Client: The target is DNA polymerase III subunit chi from unclassified Gammaproteobacteria, and the binder is a 64-residue minibinder.
Target sequence: MTRVDFYVLPEGAAPMRFACDMAARILADQLNVHIHADSRADAVALDGMLWTFRDISFLPHALADDRTPDPAPIIIGWLGQAPTTDAVLINLSHELPDFAGGFRRVIEPVAASPEARAESRERYRQYRELGWELSSQQMDQDQGHANL
Starting binder: MSREERRRRVLELAEQLVRAFPKSALAVLEFLRKYRERVGPSSPENEELLREVEEVVREMLRRR

Predicted starting complex, target first:
């Protein structure tokens, strides 16, 4: 059964930076990560952020359309399907992808804007109707990553 | 962080990734190659470290 964890971000916090931090923690737990973006342009921006995240960071990642000899532990996609569905999904898009139910855990960062909060409430209702497990937590601006 | 401490942490992380994701070992090698291409021209010290990391990962794969 899929679990959805909502992370309500403080004002000024960037969902893409949160996704980088979370992906690093998930890899440390030895789990694969699929990060879902709205578009290829957004996925490329996230890819660029992962490259510059730290001085040397070993967050092996690939875009969903990259040709690699085997799948990377972090895949950044924007399409209607994912290569594997037994890992963690980080949803940075405005909608939940149809393949989300194949993941054990879905992470929903919620930007501080009224629009993002309204979208999040609607998705929360949809997940509840699906019978998925739900949680929500407020991130502290001073210690946001420490509360993950 | 000292140069030697940083080297140790980087090597440890690379080994952990290969052990944790054995079916992604070639993707890890490709990532390391791309990382070295981005860093090498501007940091010969980092290029040497990443070359060593790449060799350690290759050796881990040979023992399988």
């Amino acid at each position: 059964m899929t679990r959805v964890d909502f992370y309500v971000l403080p004002e000024g916090a960037a969902p893409m930076r949160f996704a980088c931090d979370m992906a690093a923690r998930i890899l440390a737990d030895q789990l694969n990560v699929h990060i879902h973006a709205d578009s290829r342009a957004d996925a490329v921006a996230l890819d660029g952020m992962l490259w510059t995240f730290r001085d040397i960071s070993f967050l092996p990642h690939a875009l969903a359309d990259d040709r690699t000899p085997d799948p990377a532990p972090i895949i950044i996609g924007w399409l209607g399907q994912a290569p594997t569905t037994d890992a963690v999904l980080i949803n940075l898009s405005h909608e939940l992808p149809d393949f989300a139910g194949g993941f054990r855990r879905v992470i929903e960062p919620v930007a501080a804007s009224p629009e993002a909060r309204a979208e999040s409430r609607e998705r929360y209702r949809q997940y509840r109707e699906l019978g998925w497990e739900l949680s929500s937590q407020q991130m502290d601006q001073d210690q946001g990553h420490a509360n993950l | 962080m000292s140069r030697e401490e940083r080297r140790r942490r980087v090597l440890e992380l690379a080994e952990q990734l290969v052990r944790a994701f054995p079916k992604s070992a070639l993707a890890v090698l490709e990532f390391l190659r791309k990382y070295r291409e981005r860093v090498g021209p501007s940091s010969p010290e980092n290029e040497e470290l990443l070359r060593e990391v790449e060799e350690v990962v290759r050796e881990m794969l040979r023992r399988r």
The structures and outcomes discussed here are all computed, read from a model's view of the interface, and none has been measured.

Client: The first step makes four swaps in the starting design: p.Leu13Arg on helix 1, and p.Leu26Gly, p.Phe31His and p.Lys34Arg on helix 2. Compared with the parent, is binding to the target improved?

Consultant: Yes, binding is predicted to improve, so this version becomes the parent. Leu13 packed on target Phe58; Arg13 instead reaches the backbone of target Ile56 with a side-chain hydrogen bond, though it sits near the like-charged target Arg54. Gly26 gives up Leu26's packing on target Pro69 and Asp70 but keeps its backbone hydrogen bond to Asp70. His31 still packs on target Trp51, Phe58 and Pro60, losing Leu59 and His61. Arg34 stays on Trp51 and adds a salt bridge with target Asp66. That new charge pair may help, but the swaps came together and none can be credited alone.

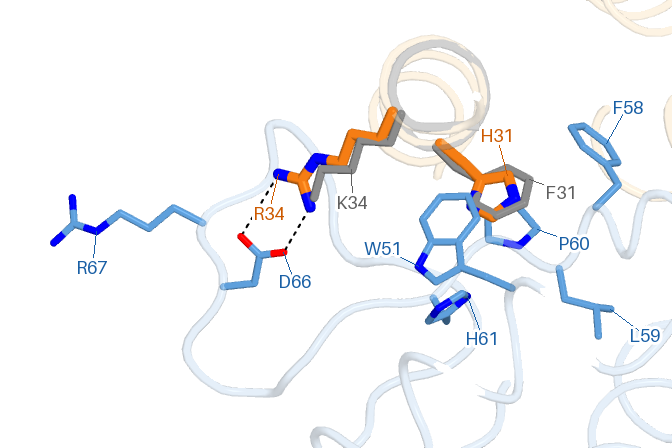
Close-up of p.Phe31His and p.Lys34Arg, with the old side chains gray, the new ones orange and target residues, including Trp51, Phe58 and Asp66, blue. Dashes in these pictures mark polar contacts in a single prediction; the description keeps to bonds found in a majority of the models.

Client: Next come p.Phe21Arg and p.Ser24Lys in the loop between helices 1 and 2, with p.Arg34Lys and p.Arg38Gln on helix 2. Does binding rise?

Consultant: No, it is predicted to fall, and by a lot; the parent stays. In the parent, Phe21 packs on target Leu27, Gln30, Leu31, Asn32 and Pro73, and Ser24's side chain hydrogen-bonds to the backbone of target Pro71. Arg34 and Arg38 both pack on Trp51 and pair with Asp66 and Asp47. The model settles on no reliable pose for the new version, so its contacts can't be read. One likely problem is putting a charged Arg where an aromatic ring was packed, but the four swaps aren't separated.

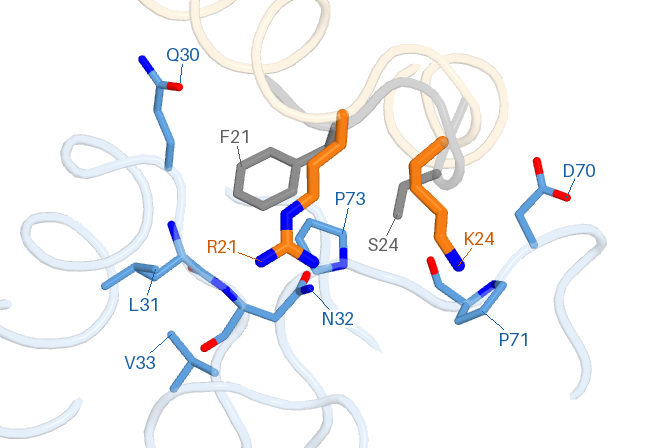
Close-up of p.Phe21Arg and p.Ser24Lys, laid onto the earlier design's pose, with target residues including Gln30, Leu31, Asn32, Pro71 and Pro73.

Client: Now a single swap, p.Ala25Pro, at the start of helix 2. Does this variant hold on to the target more tightly?

Consultant: Seemingly not; its predicted grip loosens greatly, and the parent is kept. Ala25 only grazes target Asp70, and Pro25 has no lasting contact. The whole pose moves, though. Phe21 gains target Pro60 and Ala72, and His31 gains a side-chain hydrogen bond to the backbone of Leu59. In exchange, Arg6 loses its salt bridge with Asp55, Ala14 leaves Phe58 and Leu17 leaves Leu27. With contacts both gained and lost, they don't explain so large a drop.

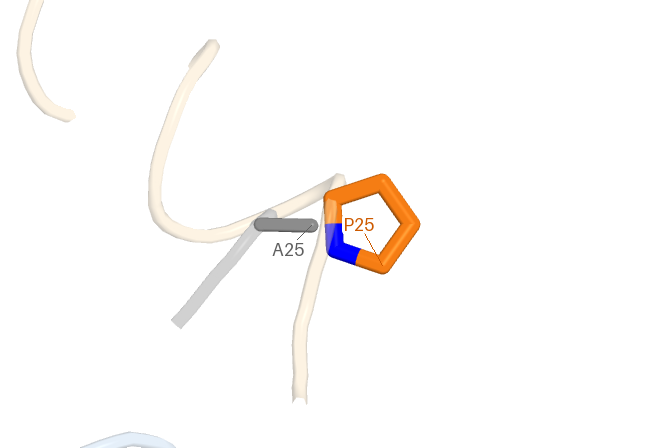
Close-up of p.Ala25Pro, with the old binder laid onto the new pose; no target residue is close enough to be drawn.

Client: I only have budget for variants that improve binding. Does p.Glu15Leu on helix 1, with p.Lys23Asp in the loop and p.Ala25Pro, qualify?

Consultant: It doesn't; binding is predicted to go down, and the parent remains. Neither Glu15 nor Leu15 has a lasting contact. Lys23 brushes target Asp70 and Pro71, while Asp23 and Pro25 hold nothing steadily. The pose shifts again: Arg9 now pairs with Asp55 in place of Arg6, Arg13 packs on Phe58 and Gln16 on Leu27, while Ala14 and Leu17 lose those same two residues. The contacts don't show which swap does the harm.

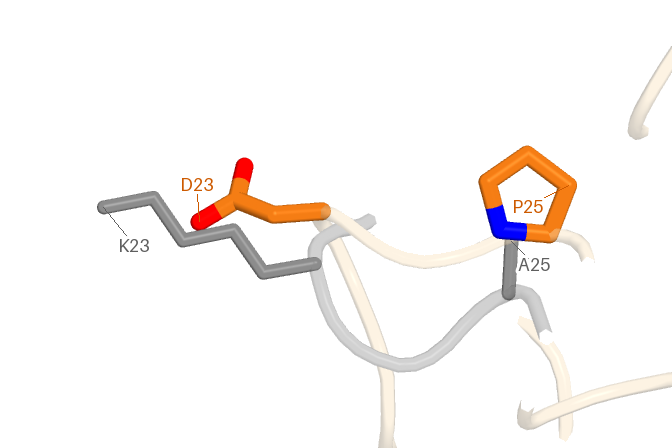
Close-up of p.Lys23Asp and p.Ala25Pro, with the old binder laid onto the new pose; no target residue is close enough to be drawn.

Client: This step combines p.Arg13Lys on helix 1 with p.His31Phe, p.Leu32Pro and p.Val39Ala on helix 2. Tighter or looser?

Consultant: Neither, really: predicted binding is about level, so the parent is unchanged. Lys13 moves its side-chain hydrogen bond from the backbone of target Ile56 to that of Ser57, and packs on Phe58. Phe31 keeps Trp51, Phe58 and Pro60 and adds Leu59. Against that, Pro32 loses Leu32's packing on Phe58, and the smaller Ala39 only grazes Trp51. Gains and losses may cancel out.

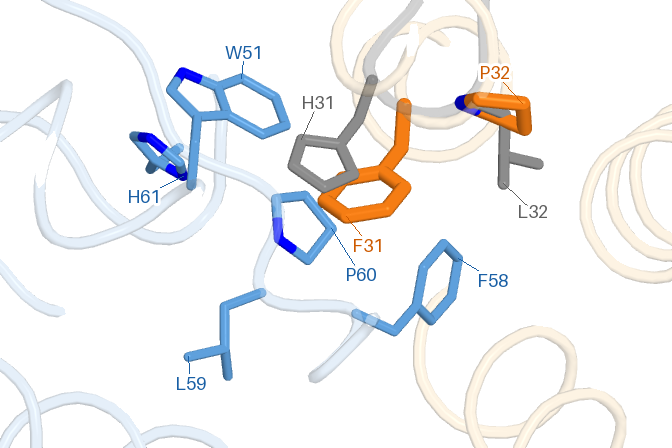
Close-up of p.His31Phe and p.Leu32Pro, with target residues Trp51, Phe58, Leu59, Pro60 and His61.

Client: I'm deciding whether to order the variant with p.Arg6Glu, p.Arg13Leu and p.Ala14Lys on helix 1 and p.Asn46Phe on helix 3. Does it bind better or worse than the parent?

Consultant: Worse; binding is predicted to drop sharply, and the parent holds its place. Arg6 pairs with target Asp55, and Glu6 has no steady contact. Leu13 gives up the hydrogen bond to Ile56's backbone and packs on Phe58. Lys14 loses Ala14's packing on Phe58, and Phe46 finds no steady partner where Asn46 lightly met Ile56. Arg64 gains a salt bridge with Asp70, which doesn't rescue the design. Reversing the charge opposite Asp55 is a plausible cause, though not an isolated one.

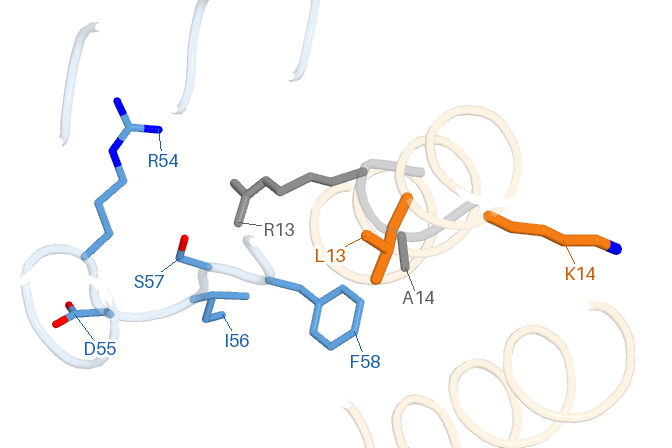
Close-up of p.Arg13Leu and p.Ala14Lys, with target residues Arg54, Asp55, Ile56, Ser57 and Phe58.

Client: p.His31Leu on helix 2 comes alone. Compared with the parent, is binding improved?

Consultant: No, binding is predicted to decline strongly, and the parent stands. His31 packs on target Trp51, Phe58 and Pro60. Leu31 keeps Trp51 and Pro60 and picks up His61, but loses Phe58. Since this is the only swap, the drop belongs to it. Leu is greasy enough for this patch but not aromatic, and that may be what is missing beside Trp51 and Phe58.

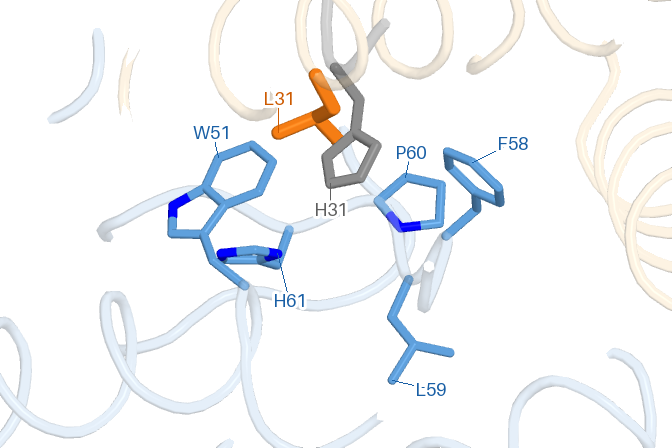
Close-up of p.His31Leu, with target residues Trp51, Phe58, Leu59, Pro60 and His61.

Client: Next, p.Ser24Tyr in the loop, with p.Leu32Glu, p.Tyr35Phe and p.Arg38Lys on helix 2. Does binding rise?

Consultant: No, it is predicted to fall a long way, leaving the parent as it was. Ser24 hydrogen-bonds through its side chain to the backbone of Pro71, Leu32 packs on Phe58, Tyr35 packs on Trp51, and Arg38 packs on Trp51 and pairs with Asp47. No trustworthy pose emerges for the new version. Glu32 puts a charge where a greasy side chain met Phe58, which probably hurts, but the blame can't be divided among the four.

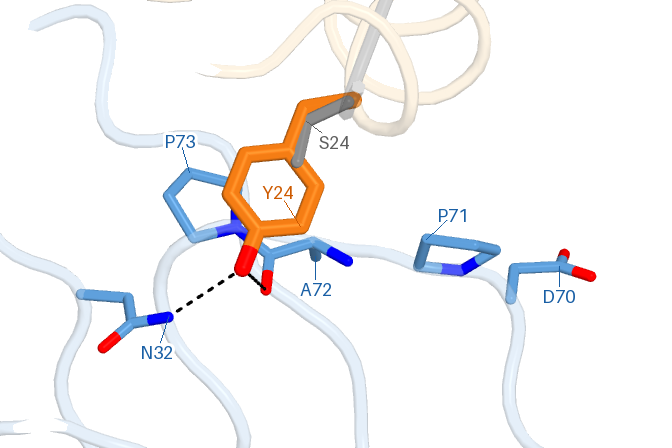
Close-up of p.Ser24Tyr, with target residues Asn32, Asp70, Pro71, Ala72 and Pro73.

Client: p.Arg7Ile on helix 1, p.Lys23Asp in the loop and p.Glu52Arg on helix 3 go in together. Does this variant hold on more tightly?

Consultant: Seemingly yes; the model expects a better grip, and this becomes the parent. The swapped residues hardly explain it: positions 7 and 52 have no steady contact before or after, and position 23 just grazes Asp70 and Pro71 either way. The changes are elsewhere. Met1 packs on Ile56, Val10 adds Phe58, and Arg64 forms a salt bridge with Asp70. Arg6 loses its pairing with Asp55, Phe21 loses Asn32, and Arg13 is no longer close to Arg54.

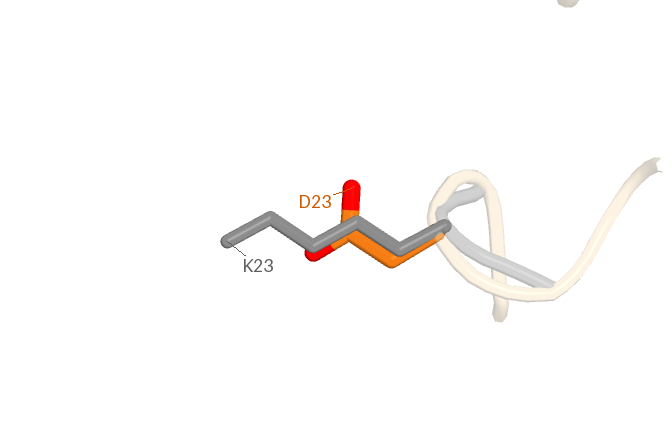
Close-up of p.Lys23Asp; no target residue is close enough to be drawn.

Client: I still want only variants that improve binding. Does p.Arg64Tyr, at the binder's C-terminal end, qualify?

Consultant: It doesn't; binding is predicted to go down steeply, so the parent is retained. Arg64 forms a salt bridge with target Asp70, and Tyr64 has no steady contact. Arg13 gains Phe58 and Phe21 regains Asn32, yet the design still fares much worse. Tyr carries no positive charge to pair with Asp70, the likeliest reason.

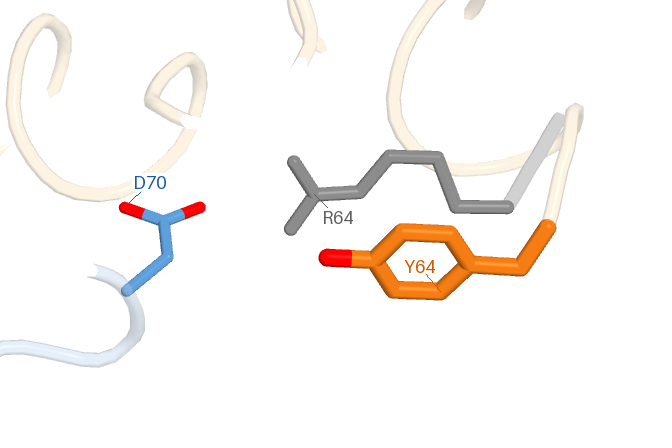
Close-up of p.Arg64Tyr, with target residue Asp70.

Client: Three helix 2 swaps now: p.Ala25Pro, p.Gly26Glu and p.His31Asn. Tighter or looser?

Consultant: Looser, and by a wide margin in the prediction; the parent stays put. Gly26 makes a backbone hydrogen bond to Asp70, and His31 packs on Trp51, Phe58, Leu59 and Pro60. The new version has no dependable pose to compare. Glu26 places a negative charge near Asp70, which may repel it, but the other swaps could matter as much.

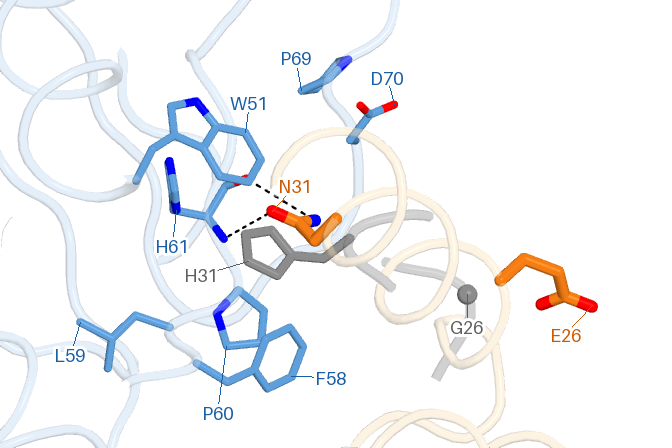
Close-up of p.His31Asn and p.Gly26Glu, with target residues including Trp51, Phe58, Pro60, Pro69 and Asp70.

Client: I'm weighing an order for p.Arg38Ile on helix 2. Better or worse than the parent?

Consultant: Neither; it is predicted to be about the same, and the parent is kept. Arg38 packs on target Trp51, and so does Ile38. Around it, Arg6 regains its salt bridge with Asp55, Arg13 packs on Phe58 and Phe21 meets Asn32, while His31 loses Leu59. Packing on Trp51 seems not to need a charge here.

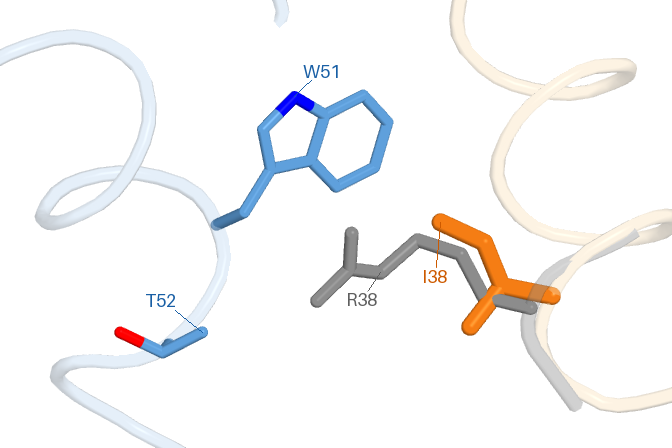
Close-up of p.Arg38Ile, with target residues Trp51 and Thr52.

Client: p.Ser24Lys, in the loop, is tried by itself. Compared with the parent, is binding improved?

Consultant: No, binding is predicted to decline markedly, and the parent carries on. Ser24 packs on Pro73 and hydrogen-bonds through its side chain to Pro71's backbone. Lys24 packs on Asn32, Pro71, Ala72 and Pro73 but loses that hydrogen bond, and Met1 leaves Ile56. More packing doesn't make up for it; a long, charged side chain may simply suit this spot less than a small polar one.

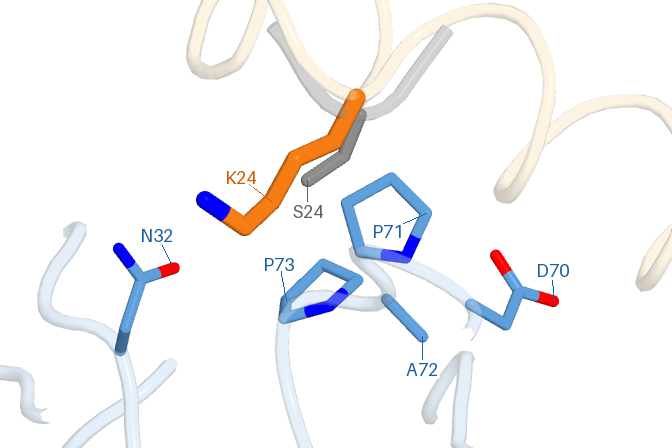
Close-up of p.Ser24Lys, with target residues Asn32, Asp70, Pro71, Ala72 and Pro73.

Client: Next are p.Val10Met on helix 1, p.Asp23His in the loop, and p.Ala27His and p.His31Ile on helix 2. Does binding rise?

Consultant: No, it is predicted to fall heavily, and the parent is untouched. Val10 packs on Ile56 and Phe58, Ala27 packs on Ala72 and makes a backbone hydrogen bond to Asp70, and His31 covers Trp51, Phe58, Leu59 and Pro60. The new pose is too uncertain to read. The much larger His27 may crowd the contact with Ala72, but nothing here isolates it.

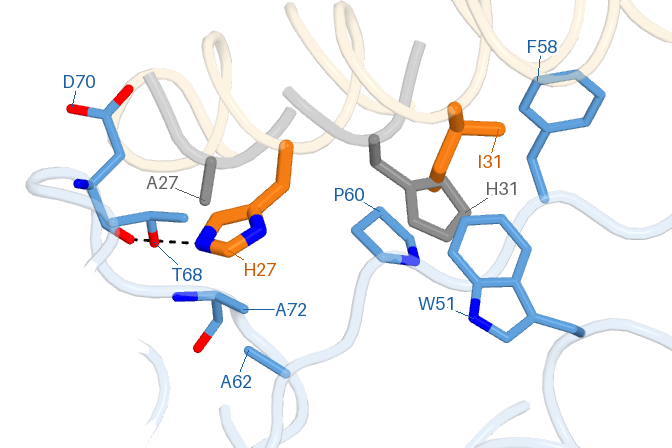
Close-up of p.Ala27His and p.His31Ile, with target residues including Trp51, Phe58, Pro60, Asp70 and Ala72.

Client: p.Pro44Glu sits at helix 3. Does this variant hold on more tightly?

Consultant: Seemingly not; its predicted grip stays similar, and the parent remains. Neither Pro44 nor Glu44 has a steady target contact, which fits the flat result. Arg6 regains its salt bridge with Asp55, with no clear benefit.

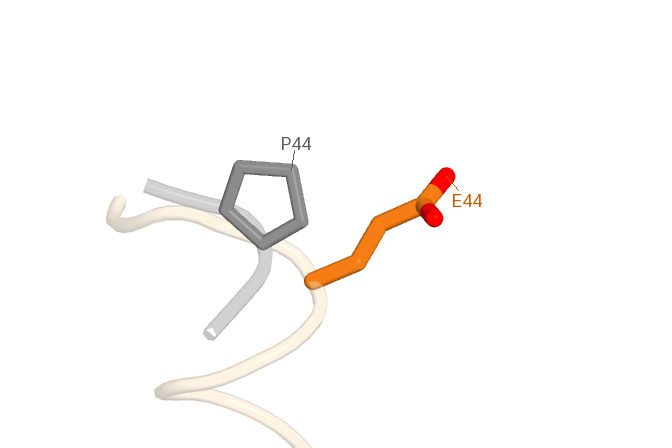
Close-up of p.Pro44Glu; no target residue is close enough to be drawn.

Client: With budget only for improvements, does p.Ala20Tyr on helix 1 with p.Val28Gly and p.Arg38Pro on helix 2 qualify?

Consultant: It doesn't; binding is predicted to go down severely, and the parent is kept. Ala20 packs on Gln30, Val28 on Phe58 and Pro60, and Arg38 on Trp51. The new version yields no pose worth reading. Gly28 has no side chain to replace Val28's packing, a probable loss, though the three swaps can't be told apart.

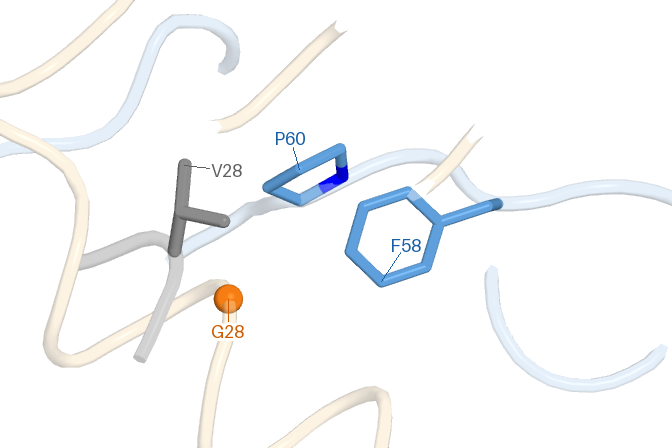
Close-up of p.Val28Gly, with target residues Phe58 and Pro60.

Client: p.Ala25Pro returns alone, now on a parent that carries Ile7, Asp23 and Arg52. Tighter or looser?

Consultant: Tighter, according to the prediction, and this becomes the parent. Both Ala25 and Pro25 merely graze Asp70, and the one listed change is that Met1 leaves Ile56. The contacts don't explain the gain. The same swap did much worse on the earlier parent, so its effect seems to depend on the surrounding sequence.

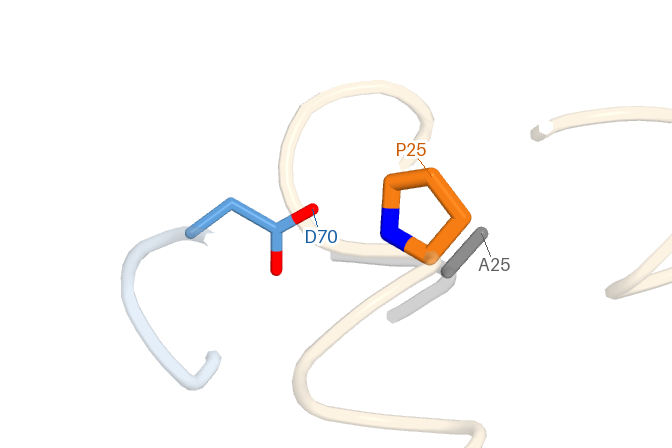
Close-up of p.Ala25Pro, with target residue Asp70.

Client: Would you order p.Val18Leu, on helix 1? Is it better or worse than the parent?

Consultant: Worse; binding is predicted to drop, so the parent stays. Val18 lightly touches Phe58, and Leu18 has no steady contact. Met1 regains Ile56 without making up the difference. The bulkier Leu may fit less well at this edge.

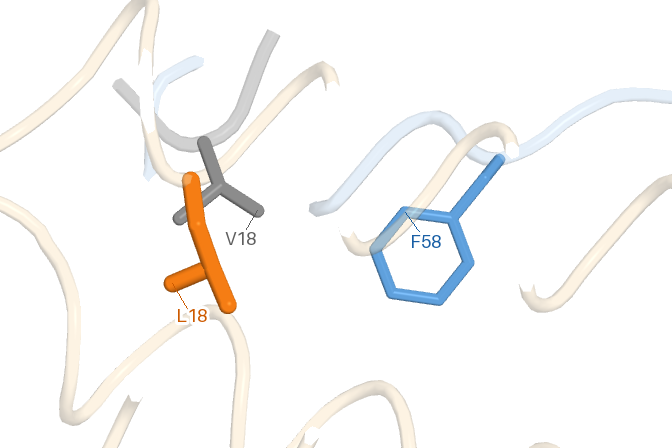
Close-up of p.Val18Leu, with target residue Phe58.

Client: Which design is the overall best?

Consultant: The one that gained p.Ala25Pro on the later parent. It is predicted to bind far better than the starting design, and the model is confident of its pose.
Final binder: MSREERIRRVLERAEQLVRAFPDSPGAVLEHLRRYRERVGPSSPENEELLRRVEEVVREMLRRR

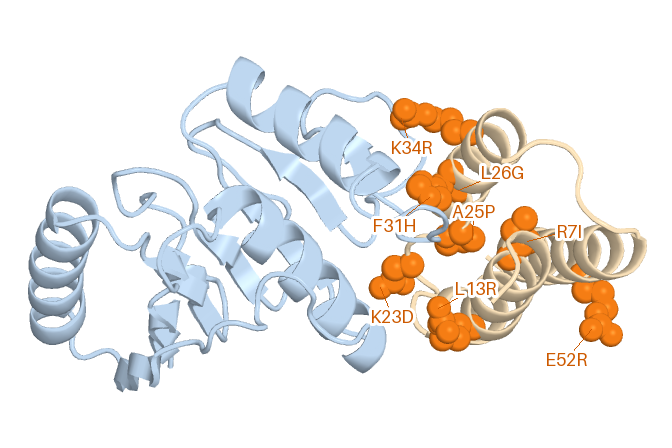
The whole final complex, with the target pale blue, the binder pale orange and the side chains that differ from the start shown as orange spheres.

Client: So what does this target want from a binder?

Consultant: The predictions favor a greasy, partly aromatic face over target Trp51, Ile56, Phe58 and Pro60, edged by positive charges. Position 31 is the clearest case: His or Phe is compatible with good binding, while Leu alone costs a lot. Val10, Leu17, Val28 and Leu32 supply greasy packing, and Phe21 fills the pocket around Leu27 and Leu31, though swaps there were only tried in groups. Position 24 wants a small polar Ser, since Lys alone does badly. Position 64 wants Arg to pair with Asp70. Arg6 can pair with Asp55, but designs do well without that bridge. Ala27 and Gly26 keep helix 2 close to Asp70, and small residues look prudent there.

Position 38 is tolerant, as Ile matches Arg, and so is position 44. Pro25 helps only in the later background, so it is worth retesting whenever the sequence around it changes. What to avoid is a negative charge facing Asp55 or Asp70, a charge buried against Phe58, and extra bulk at Val18. The first two of those cautions rest on grouped swaps and are less certain.